# Side-chain substitutions in a nanobody modelled against an archaeal HrcA DNA-binding domain

The surface covered by the nanobody takes in a pair of strands, the loops around them and the edges of nearby helices. It belongs to the winged helix-turn-helix domain of an archaeal protein annotated as an HrcA transcription repressor.

Target sequence: METRLKKLDEIGLETSAFKVLCLLSFNNRPLKPLEIAEWISEKPSTVRARLSELKEYDLVLSTPEGYLSRLNQYDMLMKLYRELKKELCS

Starting nanobody: QVQLQESGGGLVQAGGSLRLSCAASGRIEGDNILGWYRQAPGKERELVATINYYGGTYYADSVRGRFTIARDNAKNTVYLQMNSLNPEDTAVYYCNAIVFYDSGTEATSYWGQGTQVTVSS

In silico complex, binder last:
């Protein structure tokens, strides 16, 4: 988990990678690349590239039914908290 | 290996209720998501509901408010309470378990054999 959290912290909040990860982490079901692409208004090829990157970072995993996040909602909220803390307290 | 066995299907009148059960063989080690899919004749299999280890749920729009998914982690059993059934709910219902471990980049998906639910008018 600690290695995943370091990789998570390297992902900018305004990137398509973070949007993909957020969508997967807040939905309690597998999502297919086409579903993700439609939801975030991106090309399927872009989403597949982001999923490959996130999978390499051990932040998502694939199943026959689609992709799942390895992070729960708490992990994602703590990422947002850490970003806010940087802005306000350092 | 995980084996899933559904029960509780059958014939019911519109407006009625059924409760489906799905028992997994042995104890599932690792994180998992349990769920129900359904497939009506001539249609693609669709996701109905899921429940993760911590109790977070998903429901398809067509069943939200009428169906309730629940799990018993000690028994590795998932239930689907189906209320206010209508003929459009007629389908074979399949239990699904997606199991993943801290190591590895792939999850394993297990399926039951299915149980028929038929809703008559």

All structures and binding effects here are computed rather than measured, and may be mistaken. Numbering is sequential along each chain, without an antibody scheme. Target residues are labelled as such; all others are the nanobody's.

At the start, CDR2 meets target N28 and R29, CDR1 touches target L68, and CDR3 runs along the strand carrying target S62, forming salt bridges to target R4 and K55. Each mutant is built from and compared with the reference, the best design so far.

## 1. T50L/G56L/A107L

The T50L/G56L/A107L mutant is predicted to bind far worse, and the starting design remains the reference. There, T50 hydrogen-bonds to the backbone of target N28, G56 grazes that residue, and A107 pairs its backbone with target S62. The leucines may crowd these close approaches, but the mutant has no reliable pose to inspect.

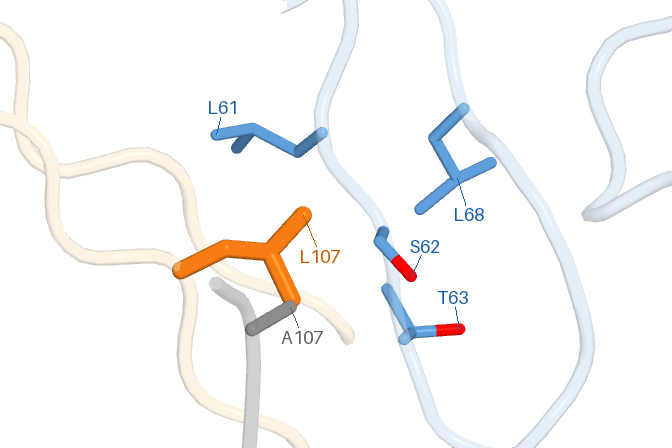
A107L beside target L61, S62, T63 and L68, with the old side chain gray, the new one orange and target residues blue. Only one of the repeated predictions is pictured each time, with dashes for its possible hydrogen bonds; a bond that most other predictions lack is treated as absent in the text.

## 2. I33L/D102E

Together, I33L and D102E are expected to enhance affinity. In CDR1, I33 touches only target L68, whereas leucine, branching farther from the backbone, also reaches target P30. In CDR3, E102 trades the salt bridge with target R4 for glancing contact with target R4 and R70, and A107 slips off target T63. Better nonpolar packing is a plausible explanation, though neither substitution is isolated. Both enter the reference.

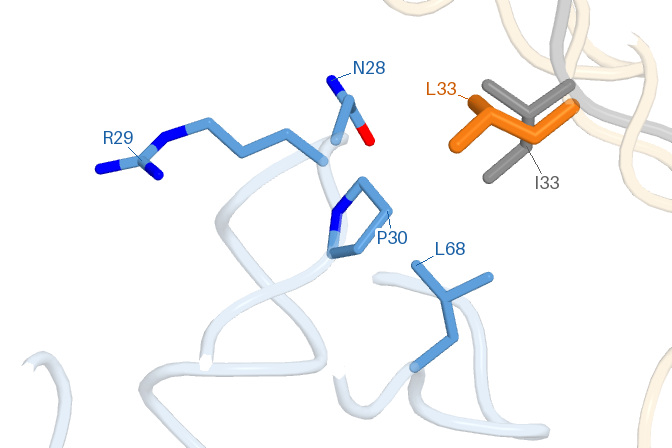
I33L beside target N28, R29, P30 and L68.

## 3. L33I/Y53N

With L33I/Y53N, the nanobody is predicted to bind worse. Restoring isoleucine forfeits the contact with target P30, consistent with a preference for leucine. Position 53 in CDR2 has no persistent target contact as either residue, but could contribute indirectly. The reference is kept.

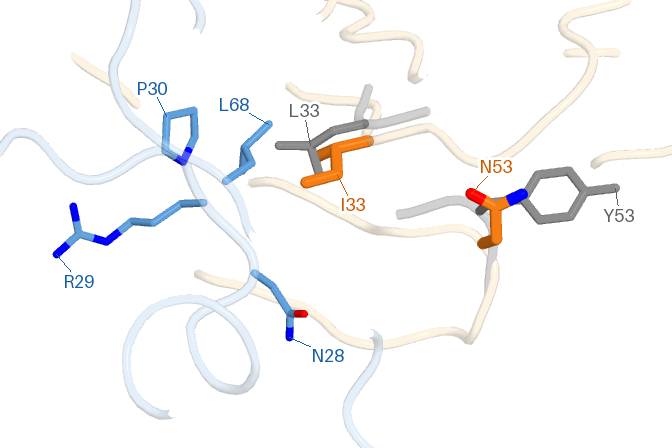
L33I and Y53N, with target N28, R29, P30 and L68.

## 4. L33G/E102Y/E106N

Combining L33G, E102Y and E106N is expected to reduce affinity sharply, so none is retained. Glycine removes the side chain that covers target P30 and L68. The other substitutions remove negative charge near target R4 and R70 and the salt-bridge partner of target K55. Without a dependable pose, these likely costs cannot be separated.

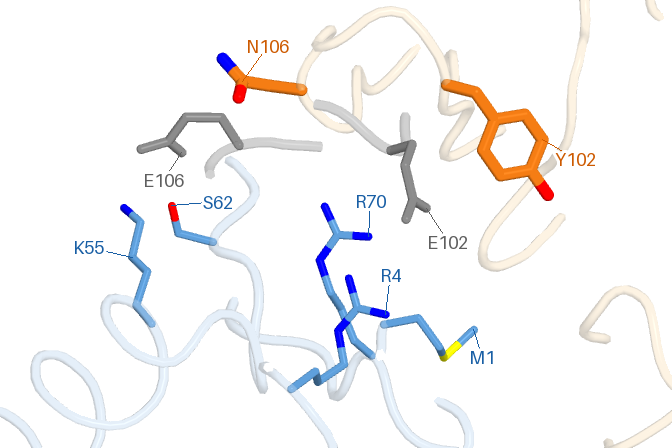
E106N and E102Y laid onto the earlier design's pose, with target M1, R4, K55, S62 and R70.

## 5. L33T/A107T

The pair L33T/A107T is predicted to bind worse and is set aside. The shorter, more polar T33 loses target P30 and only brushes target L68. T107 lies against target L61 and T63 and hydrogen-bonds to the backbone of target S62, but alanine's backbone-to-backbone pairing is gone. Either loss could outweigh the added packing.

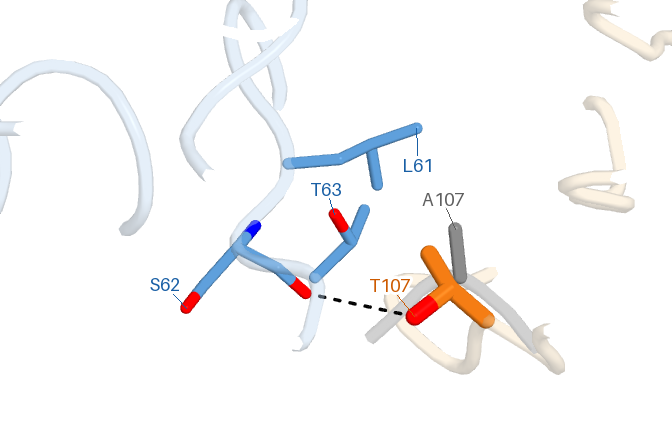
A107T beside target L61, S62 and T63.

## 6. F100G/G104N/T108D

F100G/G104N/T108D, all in CDR3, is predicted to bind better. The contacts at these positions do not explain why. G100 gives up most of the ring's packing against target L61 and L68, N104 loses a backbone hydrogen bond to target R70, and position 108 stays clear of the target.

Elsewhere, E102 gains a salt bridge to target R4, I98 settles against target E65, and E106 against target K55. Removing the ring may let the loop seat differently, but credit belongs to the set, which is carried into the reference.

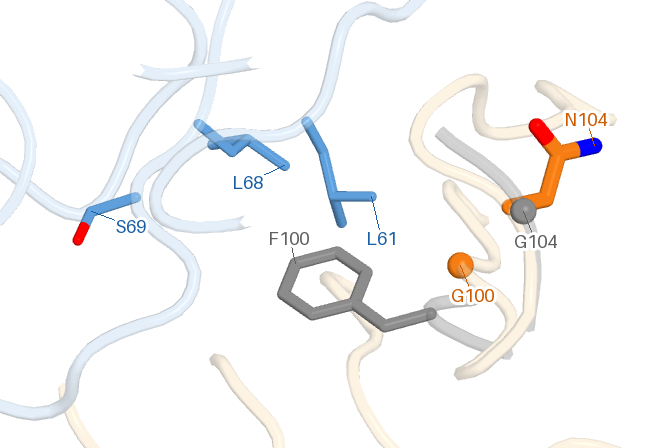
F100G and G104N, with target L61, L68 and S69.

## 7. N104K/T105Y

N104K/T105Y leaves predicted affinity about the same. K104 recovers the backbone hydrogen bond to target R70, while E106 loses its packing against target K55. Like threonine, Y105 rests on target K55 and pairs with the backbone of target S62, an interaction that needs no particular side chain. The reference stands.

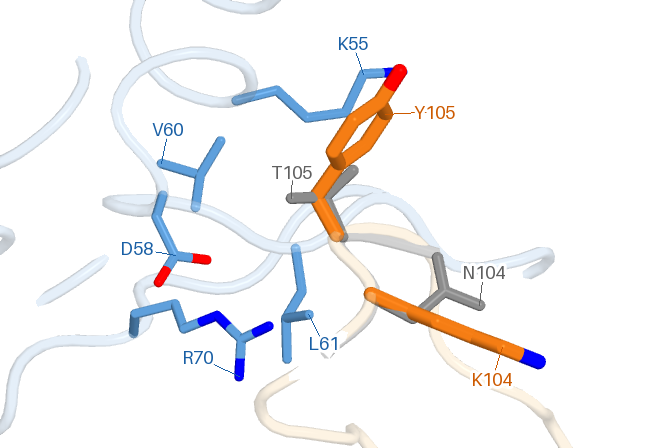
T105Y and N104K, with target K55, D58, V60, L61 and R70.

## 8. L33F/Y101V/S109T

Introducing L33F/Y101V/S109T is expected to reduce affinity. F33 keeps target L68 but misses target P30, suggesting that bulk cannot replace fit. V101 loses its backbone hydrogen bond to target R70, and T109 loses serine's hydrogen bond to target E65. Framework Y37 and R45 now engage target E65, but the contacts gained in mutant 6 disappear. Nothing is carried forward.

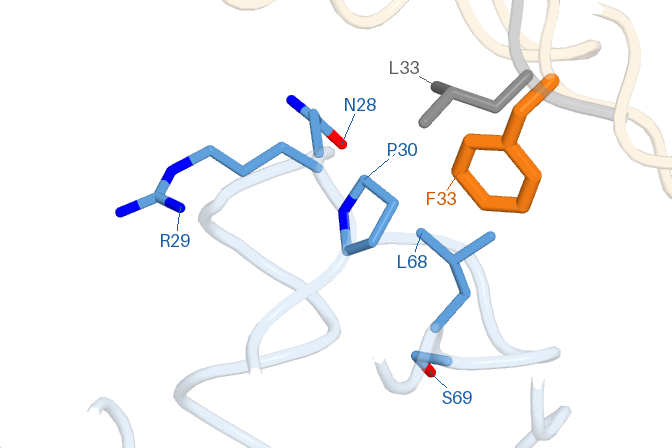
L33F beside target N28, R29, P30, L68 and S69.

## 9. Y54H/G56K

The CDR2 mutant Y54H/G56K is predicted to bind worse, leaving the reference in place. Histidine does not maintain tyrosine's contact with target N72. K56 reaches target N28 and Q73 and makes a backbone hydrogen bond to the former, while T57 loses its own. A side chain at position 56 may therefore shift the loop, exchanging one bond for another.

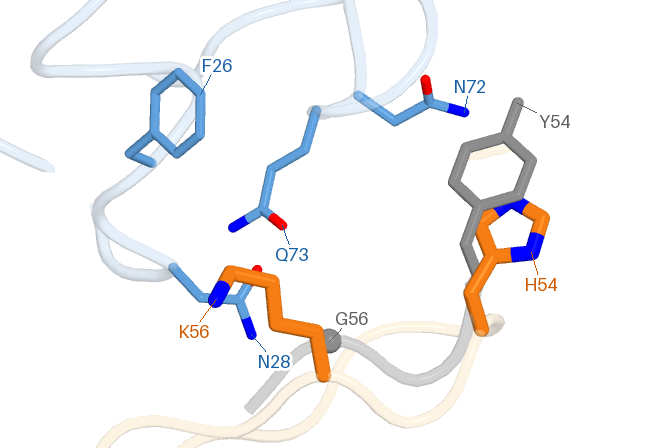
G56K and Y54H, with target F26, N28, N72 and Q73.

## 10. E29D/N32Q/Y58F

For E29D/N32Q/Y58F, no clear change in affinity is predicted, and the reference is retained. Positions 29 and 32 in CDR1 lack lasting target contacts before and after. F58 covers target N28 and R29 as tyrosine does, so the hydroxyl appears dispensable. L33 additionally touches target R29, without evident benefit.

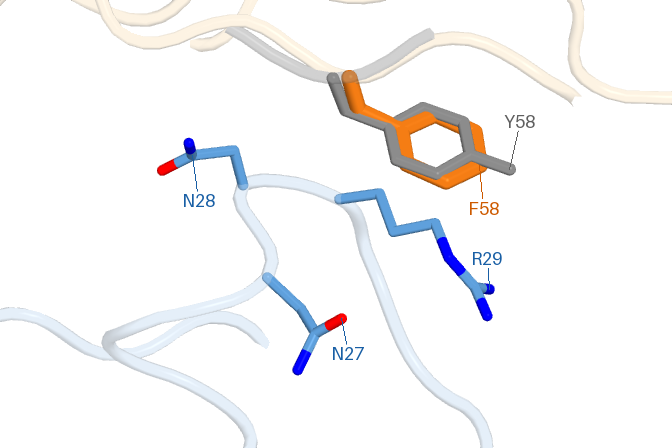
Y58F beside target N27, N28 and R29.

## 11. N32Q/Y53N

N32Q with Y53N is expected to reduce affinity and is not adopted. Neither position engages the target, yet contacts rearrange: Y54 gains a hydrogen bond to target N72, while the E102 salt bridge to target R4 and some CDR3 packing are lost. Since mutant 10 tolerates N32Q, Y53N is the likelier cause, perhaps through altered loop support. It may also account for part or all of the result in mutant 3.

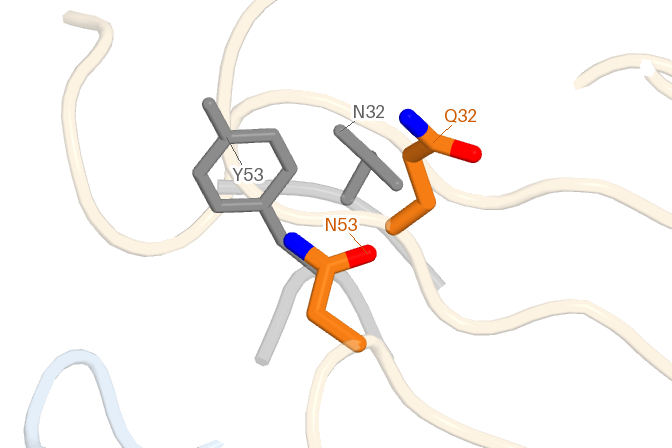
N32Q and Y53N, with no target residue close enough to be drawn.

## 12. G56L/T57E/A107T

G56L/T57E/A107T is predicted to bind much worse and is discarded. As with lysine, L56 reaches target N28 and Q73, while position 57 loses its backbone hydrogen bond to target N28. T107 leaves target S62 and T63 altogether, and E102 loses its salt bridge to target R4. Disturbing CDR2 and CDR3 together may explain the size of the loss.

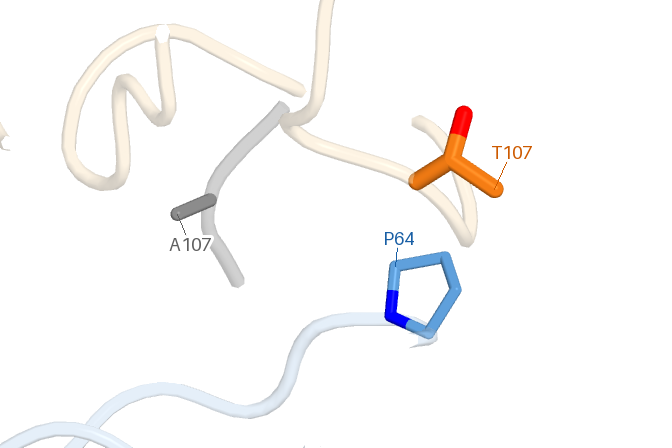
A107T near target P64, with the old binder laid onto the new pose.

## 13. I28L/N32Q

The CDR1 substitutions I28L/N32Q are expected to make little difference to affinity. Both are conservative, and neither position holds a target contact in either form. The reference does not change.

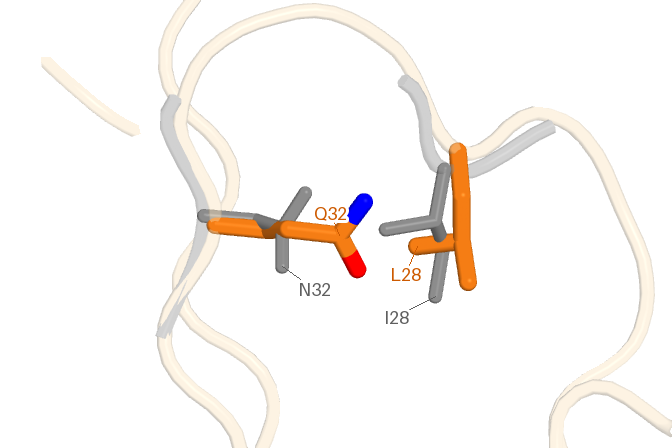
I28L and N32Q, with no target residue near enough to be shown.

## 14. N32Q/Y58F

A mutant carrying N32Q/Y58F is predicted to bind about as well as the reference, which is kept. Its contacts echo mutant 10: F58 preserves the packing against target N28 and R29, and L33 picks up target R29. Either aromatic ring seems to serve.

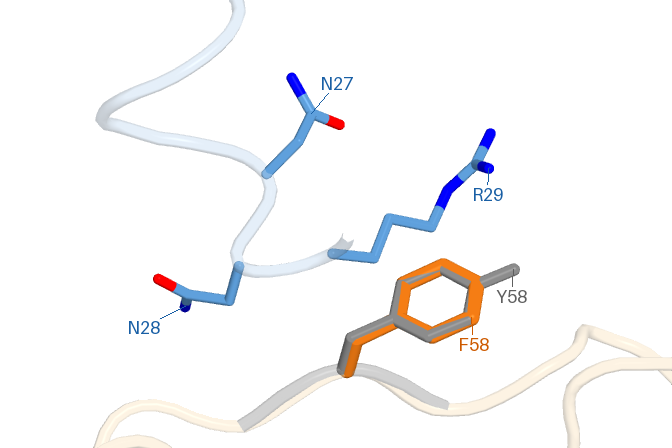
Y58F with target N27, N28 and R29.

## 15. T50G/Y101W/A107S

T50G/Y101W/A107S is expected to reduce affinity greatly, and none is kept. Glycine lacks the hydroxyl that bonds to the backbone of target N28, and W101 loses the backbone hydrogen bond to target R70. S107 still pairs with target S62 but no longer lies against target T63. The cost may be shared among these separate sites.

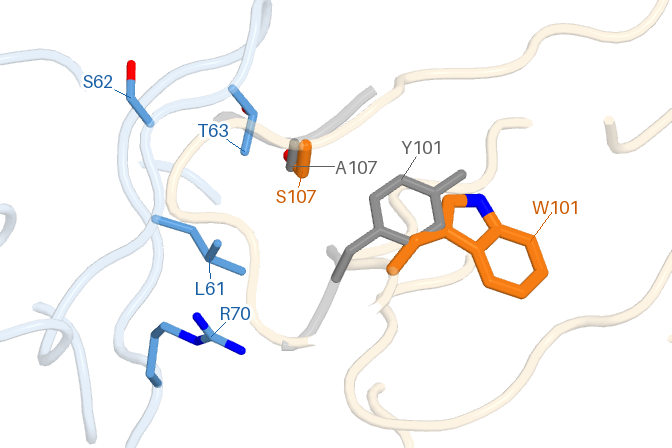
A107S and Y101W, with target L61, S62, T63 and R70.

## 16. L33M/T105D

With L33M/T105D, predicted binding is essentially unchanged, so the reference stays. Flexible methionine keeps target P30 and L68 and extends to target N28 and R29. D105 retains threonine's contacts but forms no salt bridge with target K55, against which E106 no longer packs. Position 105 again appears permissive.

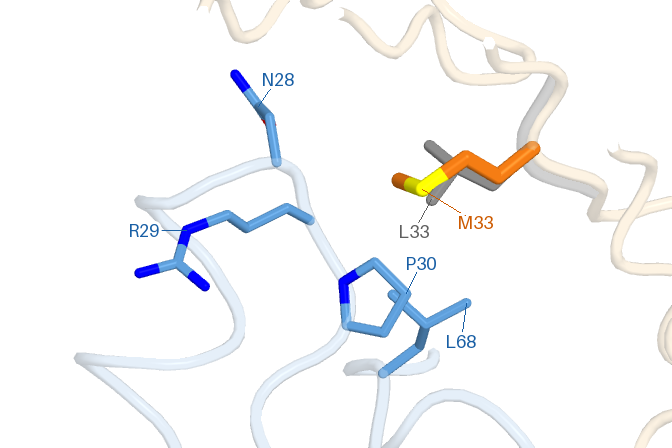
L33M beside target N28, R29, P30 and L68.

## 17. T50H/G56M

The T50H/G56M mutant is predicted to bind far worse and is not retained. H50 gives up the hydrogen bond to target N28 and meets target P30, which L33 loses, suggesting competition for space. M56 makes a backbone hydrogen bond to target N28 and touches target Q73, but T57 loses its bond and Y54 leaves target N72.

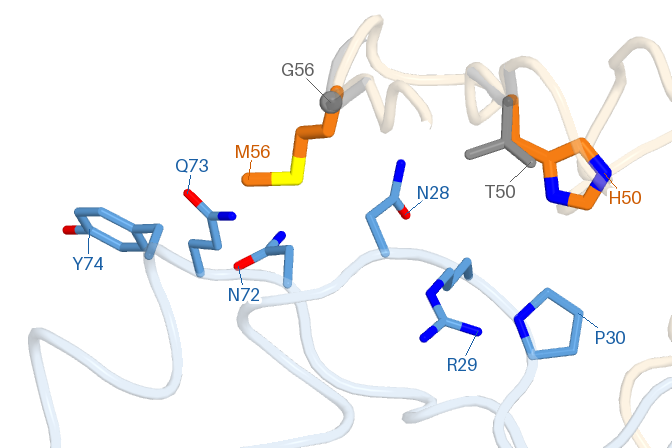
T50H and G56M, with target N28, R29, P30, N72, Q73 and Y74.

## The resulting design and what the predictions favor

The best design is mutant 6, carrying I33L/F100G/D102E/G104N/T108D. It is predicted to bind far better than the starting nanobody, with moderate confidence in the modelled interface.

Final sequence: QVQLQESGGGLVQAGGSLRLSCAASGRIEGDNLLGWYRQAPGKERELVATINYYGGTYYADSVRGRFTIARDNAKNTVYLQMNSLNPEDTAVYYCNAIVGYESNTEADSYWGQGTQVTVSS

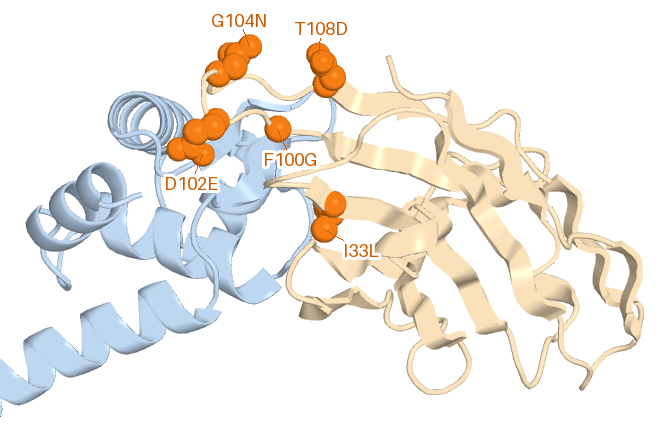
The whole final complex, with the target pale blue, the nanobody pale orange and side chains that differ from the start as orange spheres.

Because substitutions come in groups, preferences at individual positions are inferences. Around target N28 and R29, the predictions favor a small hydrogen-bonding threonine at 50, glycine at 56, the hydrogen bonds of N52 and T57, and tyrosine or phenylalanine at 58. At 33 they favor a nonpolar chain reaching both target P30 and L68, as leucine and methionine do.

Along the target strand, they favor backbone pairing with target S62 through positions 105 and 107, with varied side chains tolerated at 105 and alanine preferred at 107. Acidic residues suit the basic rim: E106 pairs with target K55, D31 with target R70, and E102 with target R4 and R70, despite nearby target D58. I98 and S109 engage target E65, Y101 bonds through its backbone to target R70, and position 100 needs no ring when accompanied by N104 and D108.

The changes to avoid are those recurring in mutants predicted to bind worse: replacing T50, G56, Y101 or A107, losing contact with target P30, and exchanging Y53 for asparagine, even though that residue has no persistent contact with the target.